The target is an XRE family transcriptional regulator from Chloroflexota.

Target sequence: MNSHLRILIAQKELRERRRLSVRVIAEESGASRSAIERLMNNTIREVPLDDLARLCVWLDCQPGDILRLEPLPEEPAR

Starting antibody Fv, numbered sequentially along each chain: VH: QITLKESGPTLVKPTQTLTLTCTFSGFSASDPNLKVSWIRQPPGKALEWLASIWFLDFKFNNPSLKSRLTVTKDTSKNQVVLTMTNMDPVDTATYYCARRMFNFHTKELRFIWGQGTLVTVSS VL: DIQMTQSPSSLSTSVGDRVTITCRASQDISALLAWYQQKPGKAPKLLIYAADNLESGVASRFSGSGSGTDFTFTISSLQPEDVATYFCQQYSVLSWTFGQGTKLEIK

Folding the sequences together gives this model.
Amino acid sequence: MNSHLRILIAQKELRERRRLSVRVIAEESGASRSAIERLMNNTIREVPLDDLARLCVWLDCQPGDILRLEPLPEEPAR
Amino acid sequence: QITLKESGPTLVKPTQTLTLTCTFSGFSASDPNLKVSWIRQPPGKALEWLASIWFLDFKFNNPSLKSRLTVTKDTSKNQVVLTMTNMDPVDTATYYCARRMFNFHTKELRFIWGQGTLVTVSS
Amino acid sequence: DIQMTQSPSSLSTSVGDRVTITCRASQDISALLAWYQQKPGKAPKLLIYAADNLESGVASRFSGSGSGTDFTFTISSLQPEDVATYFCQQYSVLSWTFGQGTKLEIK
């Protein structure tokens, strides 16, 4: 399971011609900064359903637009 | 096809509480895309945003009027309700409800407004 | 609170002329600006969103431009049915604010 939140945020930034920091995303969506950071960095084991719902409402999307099943790529060395 | 209609009293006395109802057609108050706002327009003046309610009862009030405003949703009646306390003649305006719609796939944005209802505040 | 200053407050011109209306935001609103047409006794009608995106079903003579604080609305060739008040709205923050409007008339 991978989070596509970073991709969706980048698309919104291009469309609106602005930058969306974690602080701005949290302010506008009401989702916690911790949940946003984990979803942005795709470092998830759990996500609170309420935070996910708030992001979906803010983005006008469904959970499946953020959380997608895809073959897990090999994690490259950092 | 999507419509909103405002209803409520047209005349209110100073200090009374105003209750306005926005009734939807063509969409449900249970729609995850629900984003409804109340906006007013005093005669001859600019529009002023009052309050908004989103799906899951996310609510936002204009800070300058915050203590006077309550917005709620009645999903069984497909309605959003605005309550505004302590009315004053300066609150005389046409009151609108409007829906923001964004299609995630086409990226098209729509703002759909009701026809408005004039509320006069006088003794 | 983001103030929207619109210019001019009224405009009288001839059918076929180019019309230009401006809005200035008191702070950076990116491209999160809409333009509306409002005829007397009617609700506002959305024409343009995201500064330059034409709403579906709106005539191509209407256009918008700008980003940041300065925005322009244009009617390329004025038609008789375009007599109305036009105003801008910022939606960069949830506390929306609106321009005071430009009343457009035909000579």

All structures and outcomes here are computed predictions about the binding interface, not measurements.

Should we worry that heavy-chain F58R might wreck binding?

Prediction: No, it should greatly enhance it. In CDR-H2, Phe58 rests against target Arg54, whereas arginine hydrogen-bonds to the backbone of target Glu27, Glu28 and Ser29. Its long reach and hydrogen-bond donors probably suit the carbonyls at this helix end. This mutant becomes the running best.

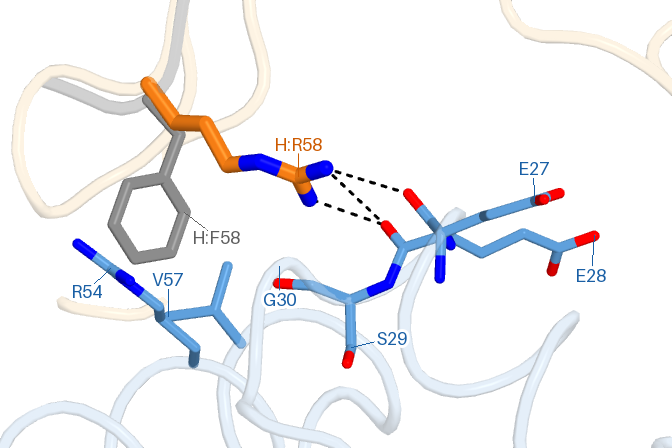
Heavy-chain F58R near target Glu27, Glu28, Ser29 and Arg54, with the old side chain gray, the new one orange and target residues blue. Each close-up shows one of several predicted models, with close polar atoms joined by dashes; only those that persist from model to model count as bonds in the text.

Is heavy-chain K35W/R58L tolerated?

Prediction: No, much of the expected affinity is lost. In CDR-H1, Lys35 forms a salt bridge with target Asp60 and a hydrogen bond to the backbone of target Val57. Tryptophan lacks its charge, and leucine cannot replace heavy-chain Arg58's hydrogen bonds. The mutant cannot be placed reliably on the target, and either substitution could be responsible.

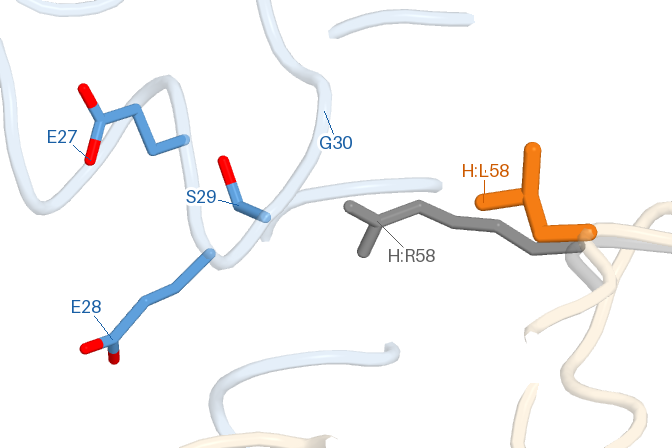
Heavy-chain R58L, overlaid on the earlier pose, near target Glu27 to Gly30.

Any benefit from heavy-chain F102S/light-chain L32V?

Prediction: None, it is a major liability. Heavy-chain Phe102, in CDR-H3, lies against target Arg15 and Asp60; serine hydrogen-bonds to Asp60 but gives up Arg15. Light-chain Leu32 touches target Glu16 and Arg18, while valine reaches only Glu16. New contacts elsewhere apparently cannot repay the lost packing, though each substitution's share is unknown.

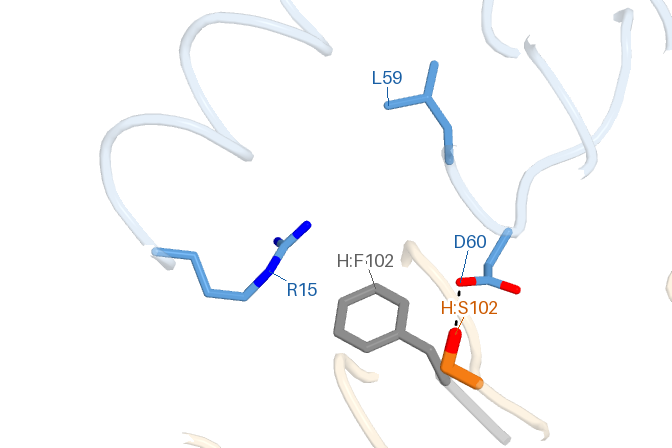
Heavy-chain F102S near target Arg15, Leu59 and Asp60.

Does binding rise after heavy-chain L56I?

Prediction: No, modelled binding stays about flat. This CDR-H2 side chain trades contact with target Ala53 for Arg54, plausibly an even exchange between similarly sized hydrophobic residues. The running best keeps leucine.

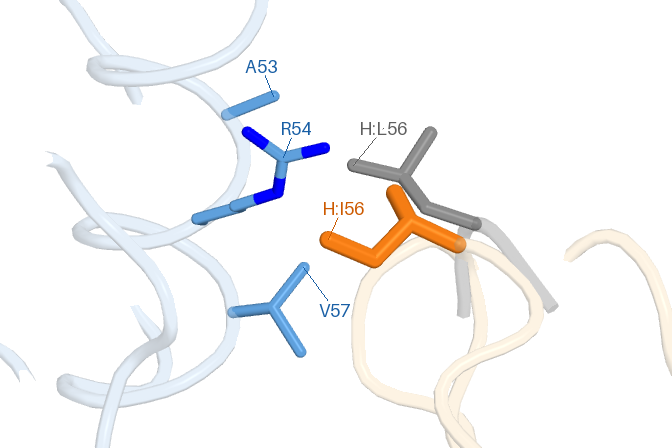
Heavy-chain L56I near target Ala53, Arg54 and Val57.

Is heavy-chain K35W/F104R an upgrade?

Prediction: No, a steep downgrade, with no trustworthy bound structure. Lys35's salt bridge is again sacrificed, and a charged residue replaces Phe104, whose ring nestles against target Leu8, Asp60, Cys61 and Asp65. Both mutants containing K35W fare badly, but neither isolates it.

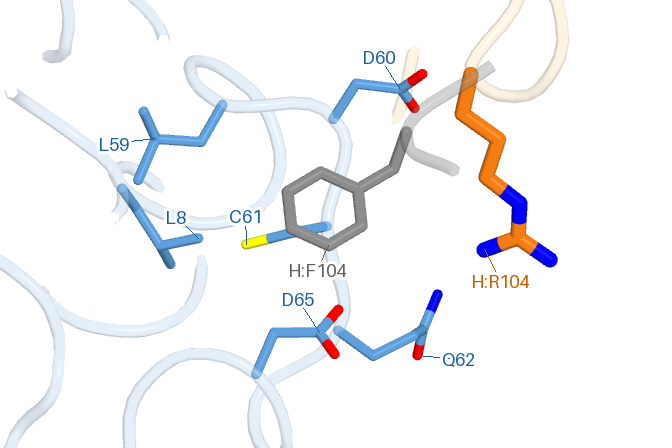
Heavy-chain F104R near target Leu8, Asp60, Cys61 and Asp65.

Is there reason to fear light-chain S30G?

Prediction: No, binding should improve. In CDR-L1, Ser30 only grazes target Glu16, Arg17 and Arg18, and glycine brushes Glu16 and Arg17, so contacts do not explain the gain. Glycine's backbone freedom may let the loop settle more comfortably. S30G joins the running best.

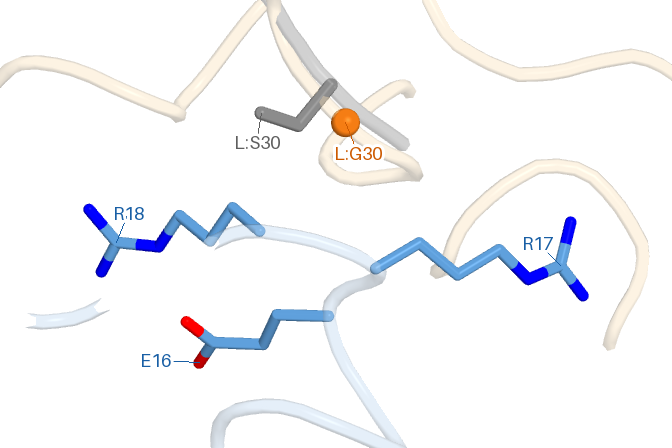
Light-chain S30G near target Glu16, Arg17 and Arg18.

Can the interface tolerate heavy-chain K107N?

Prediction: Yes, with computed affinity about unchanged. Lys107 in CDR-H3 leans on target Arg15, bringing positive charges together. Asparagine keeps the contact, removes the repulsion and adds a hydrogen bond. That attractive chemistry brings no clear gain, so lysine stays.

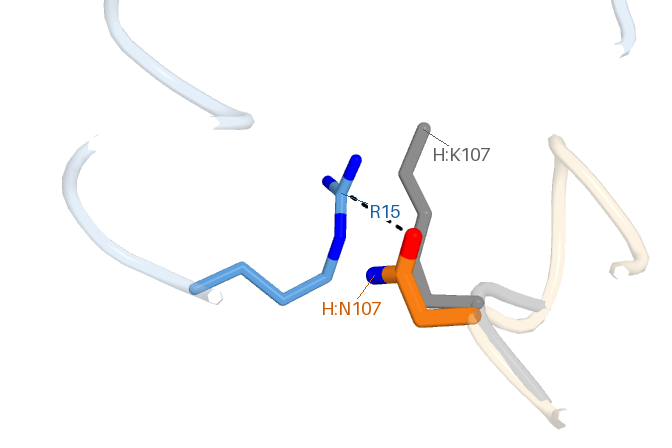
Heavy-chain K107N beside target Arg15.

Is anything gained from light-chain G30V?

Prediction: No, it is a serious liability. Where glycine hardly meets the target, valine presses against its Arg15, Glu16 and Arg17, and the antibody shifts. CDR-H2 picks up some contacts, but heavy-chain Arg58 loses its hydrogen bonds to target Glu28 and Ser29, and heavy-chain Phe102 leaves target Arg15. A branched side chain here seems to disturb the wider fit.

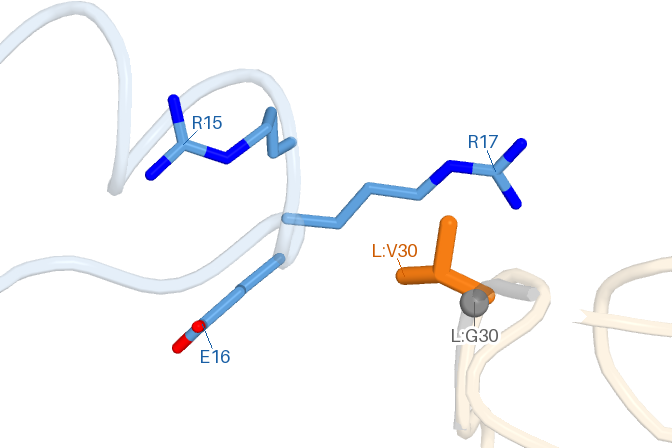
Light-chain G30V near target Arg15, Glu16 and Arg17, with the old binder overlaid on the new pose.

Does heavy-chain L56E strengthen binding?

Prediction: No, it should stay roughly level. In the current running best, Leu56 touches target Ala53, Arg54 and Val57. Glutamate keeps only Val57, and heavy-chain Arg58 loses its hydrogen bond to target Glu27. The position appears forgiving, but leucine remains.

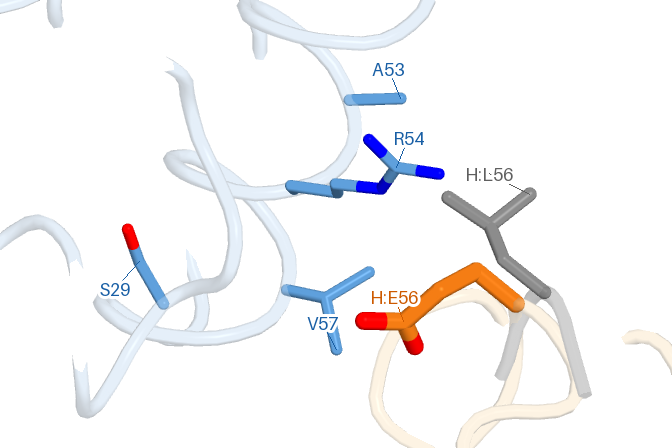
Heavy-chain L56E near target Ala53, Arg54 and Val57.

Would heavy-chain F102A be a step up?

Prediction: No, a step down. Alanine still touches target Asp60 but cannot reach Arg15, and the pose shifts, rearranging other heavy-chain contacts. Serine here also loses target Arg15, which suggests that the ring matters as a broad surface for the arginine to lie against.

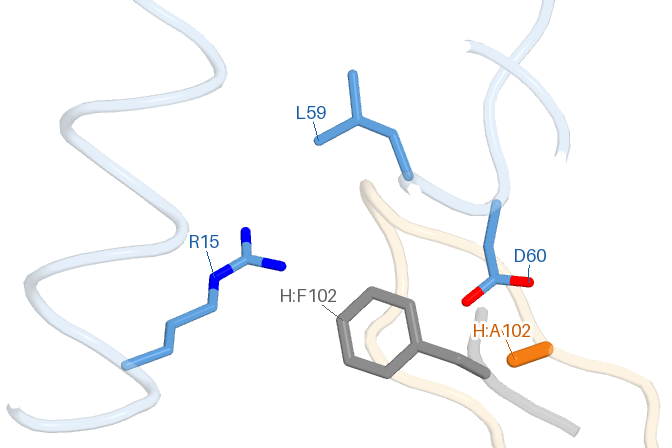
Heavy-chain F102A near target Arg15, Leu59 and Asp60.

Should light-chain D52Q worry us?

Prediction: No, it seems to leave modelled binding alone. Asp52 in CDR-L2 forms a salt bridge with target Arg17, which glutamine merely skims. The bridge may be worth little because pairing charges means stripping water from them. The running best retains aspartate.

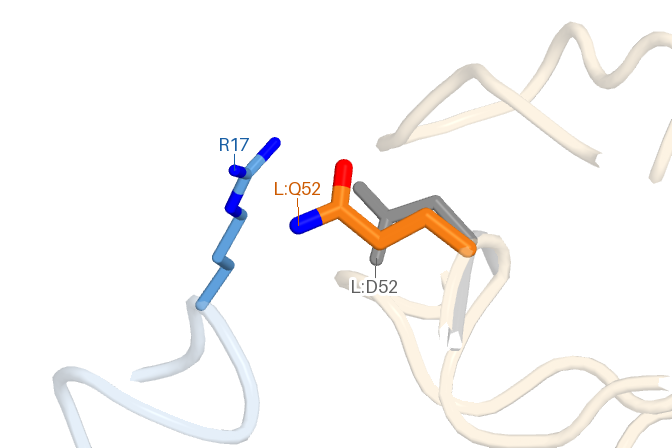
Light-chain D52Q beside target Arg17.

Is heavy-chain F104A tolerated without cost?

Prediction: No, predicted affinity drops sharply. The ring's contacts with target Leu8, Asp60, Cys61 and Asp65 dwindle to a faint touch on Asp60. With no other substitution involved, this points to Phe104 as an anchor, probably through the surface it buries.

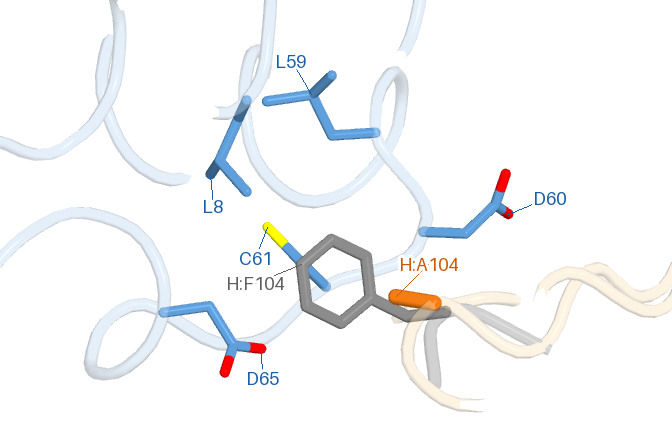
Heavy-chain F104A near target Leu8, Asp60, Cys61 and Asp65.

Does heavy-chain F55Y bring any benefit?

Prediction: No real benefit, no real harm. Either ring rests on target Val57, and tyrosine's hydroxyl appears to add nothing. The substitution is not kept.

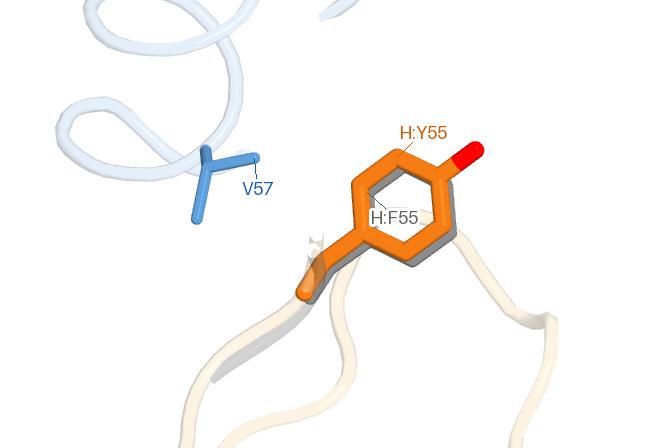
Heavy-chain F55Y beside target Val57.

Does binding increase with heavy-chain W54V/light-chain D52Q?

Prediction: No, it is expected to fall steeply, and no dependable pose emerges. D52Q alone is about neutral, so suspicion falls on W54V. Heavy-chain Trp54 covers target Val57 and Trp58, a hydrophobic patch that valine is probably too small to span.

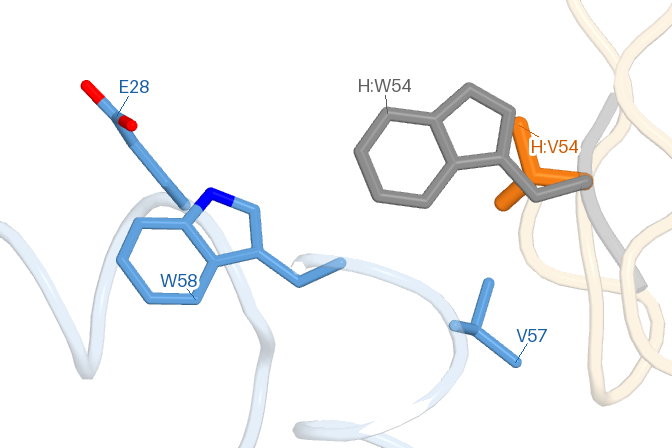
Heavy-chain W54V, overlaid on the earlier pose, near target Glu28, Val57 and Trp58.

Is light-chain G30P an upgrade?

Prediction: No, a downgrade. Proline replaces glycine's glancing contact with target Glu16 and Arg17 by packing against Arg18, but it also restricts the backbone. Serine, valine and proline all trail glycine, suggesting that this spot favors flexibility or minimal bulk.

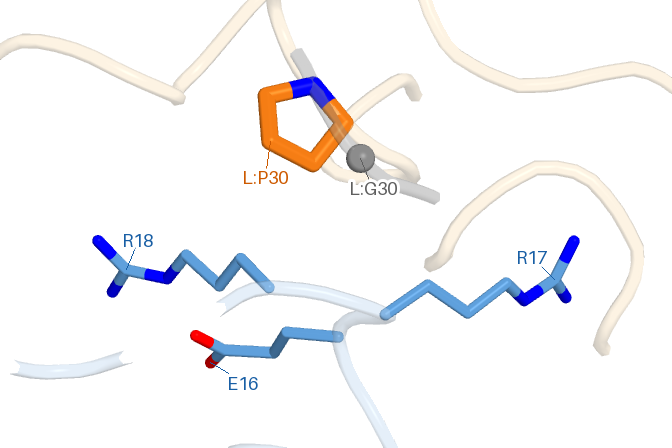
Light-chain G30P near target Glu16, Arg17 and Arg18.

Might heavy-chain K107Y damage binding?

Prediction: No, binding should be much the same. Tyrosine lies against target Arg15 without lysine's like charge, but heavy-chain Phe102 loses its own contact with that arginine. The effects may cancel, and the running best is unchanged.

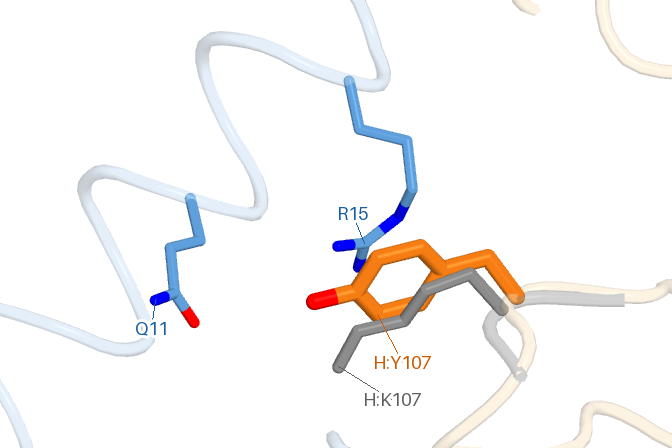
Heavy-chain K107Y near target Gln11 and Arg15.

Is heavy-chain F55G/light-chain V93P tolerated?

Prediction: Yes, and computed affinity even improves. Glycine gives up most of heavy-chain Phe55's contact with target Val57. In CDR-L3, where light-chain Val93 has no steady contact, proline meets target Glu28, and neighboring Leu94 now reaches target Glu27 and Glu28. Heavy-chain Arg58 loses its hydrogen bond to target Ser29. The new packing may outweigh these losses, but neither substitution can be credited alone. Both enter the running best.

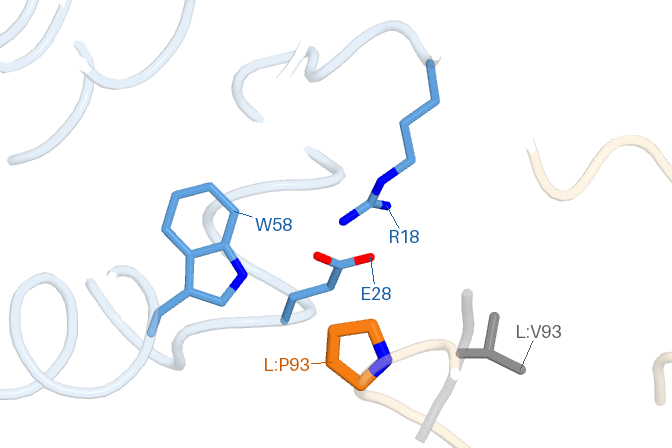
Light-chain V93P near target Arg18, Glu28 and Trp58, with the old binder overlaid on the new pose.

Any advantage in heavy-chain F104I/light-chain G30Y?

Prediction: None, it is a liability. Heavy-chain Ile104 touches target Leu59 and Cys61 but lacks the ring's contacts with Leu8, Asp60 and Asp65. Light-chain Tyr30 leans on target Arg18, which glycine only brushes. Earlier mutants suggest that either substitution could hurt, and neither is kept.

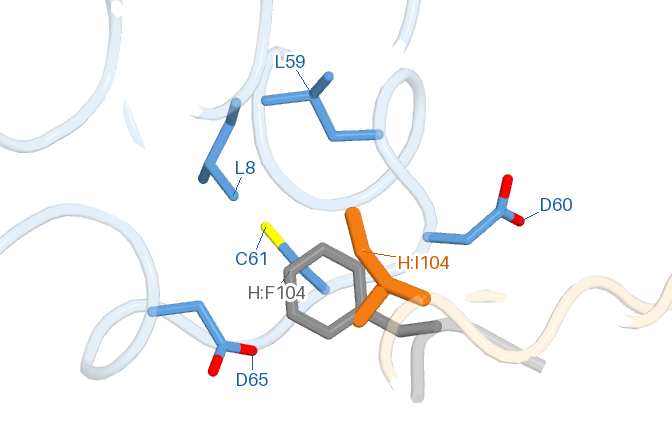
Heavy-chain F104I near target Leu8, Leu59, Asp60, Cys61 and Asp65.

The best design overall carries heavy-chain F55G/F58R and light-chain S30G/V93P. It is predicted to bind far better than the start, with a confidently modelled interface.

Its sequence: VH: QITLKESGPTLVKPTQTLTLTCTFSGFSASDPNLKVSWIRQPPGKALEWLASIWGLDRKFNNPSLKSRLTVTKDTSKNQVVLTMTNMDPVDTATYYCARRMFNFHTKELRFIWGQGTLVTVSS VL: DIQMTQSPSSLSTSVGDRVTITCRASQDIGALLAWYQQKPGKAPKLLIYAADNLESGVASRFSGSGSGTDFTFTISSLQPEDVATYFCQQYSPLSWTFGQGTKLEIK

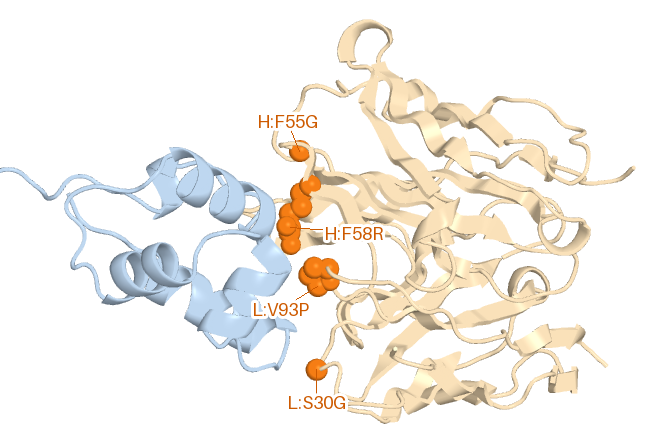
The final complex, with the target pale blue, the binder pale orange and side chains that differ from the start as orange spheres.

The predictions favor a binder that combines aromatic packing with well-placed positive charges. On the heavy chain, that means Phe104 against target Leu8 and Cys61, Phe102 against target Arg15, and probably Trp54 over target Val57 and Trp58. Heavy-chain position 58 favors arginine, which reaches the target backbone around Glu27 and Glu28. Heavy-chain Lys35 and Arg100 both pair with target Asp60 and look worth keeping, although the lysine is never changed alone and the arginine is never changed at all.

On the light chain, the predictions favor glycine at position 30, and proline at 93 when combined with heavy-chain Gly55. Heavy-chain positions 55, 56 and 107 and light-chain position 52 accept the alternatives tried. The things to avoid are shrinking the aromatic anchors, swapping heavy-chain Lys35 and Arg58 together for hydrophobic residues, and adding bulk or rigidity at light-chain position 30, even when that creates new contacts.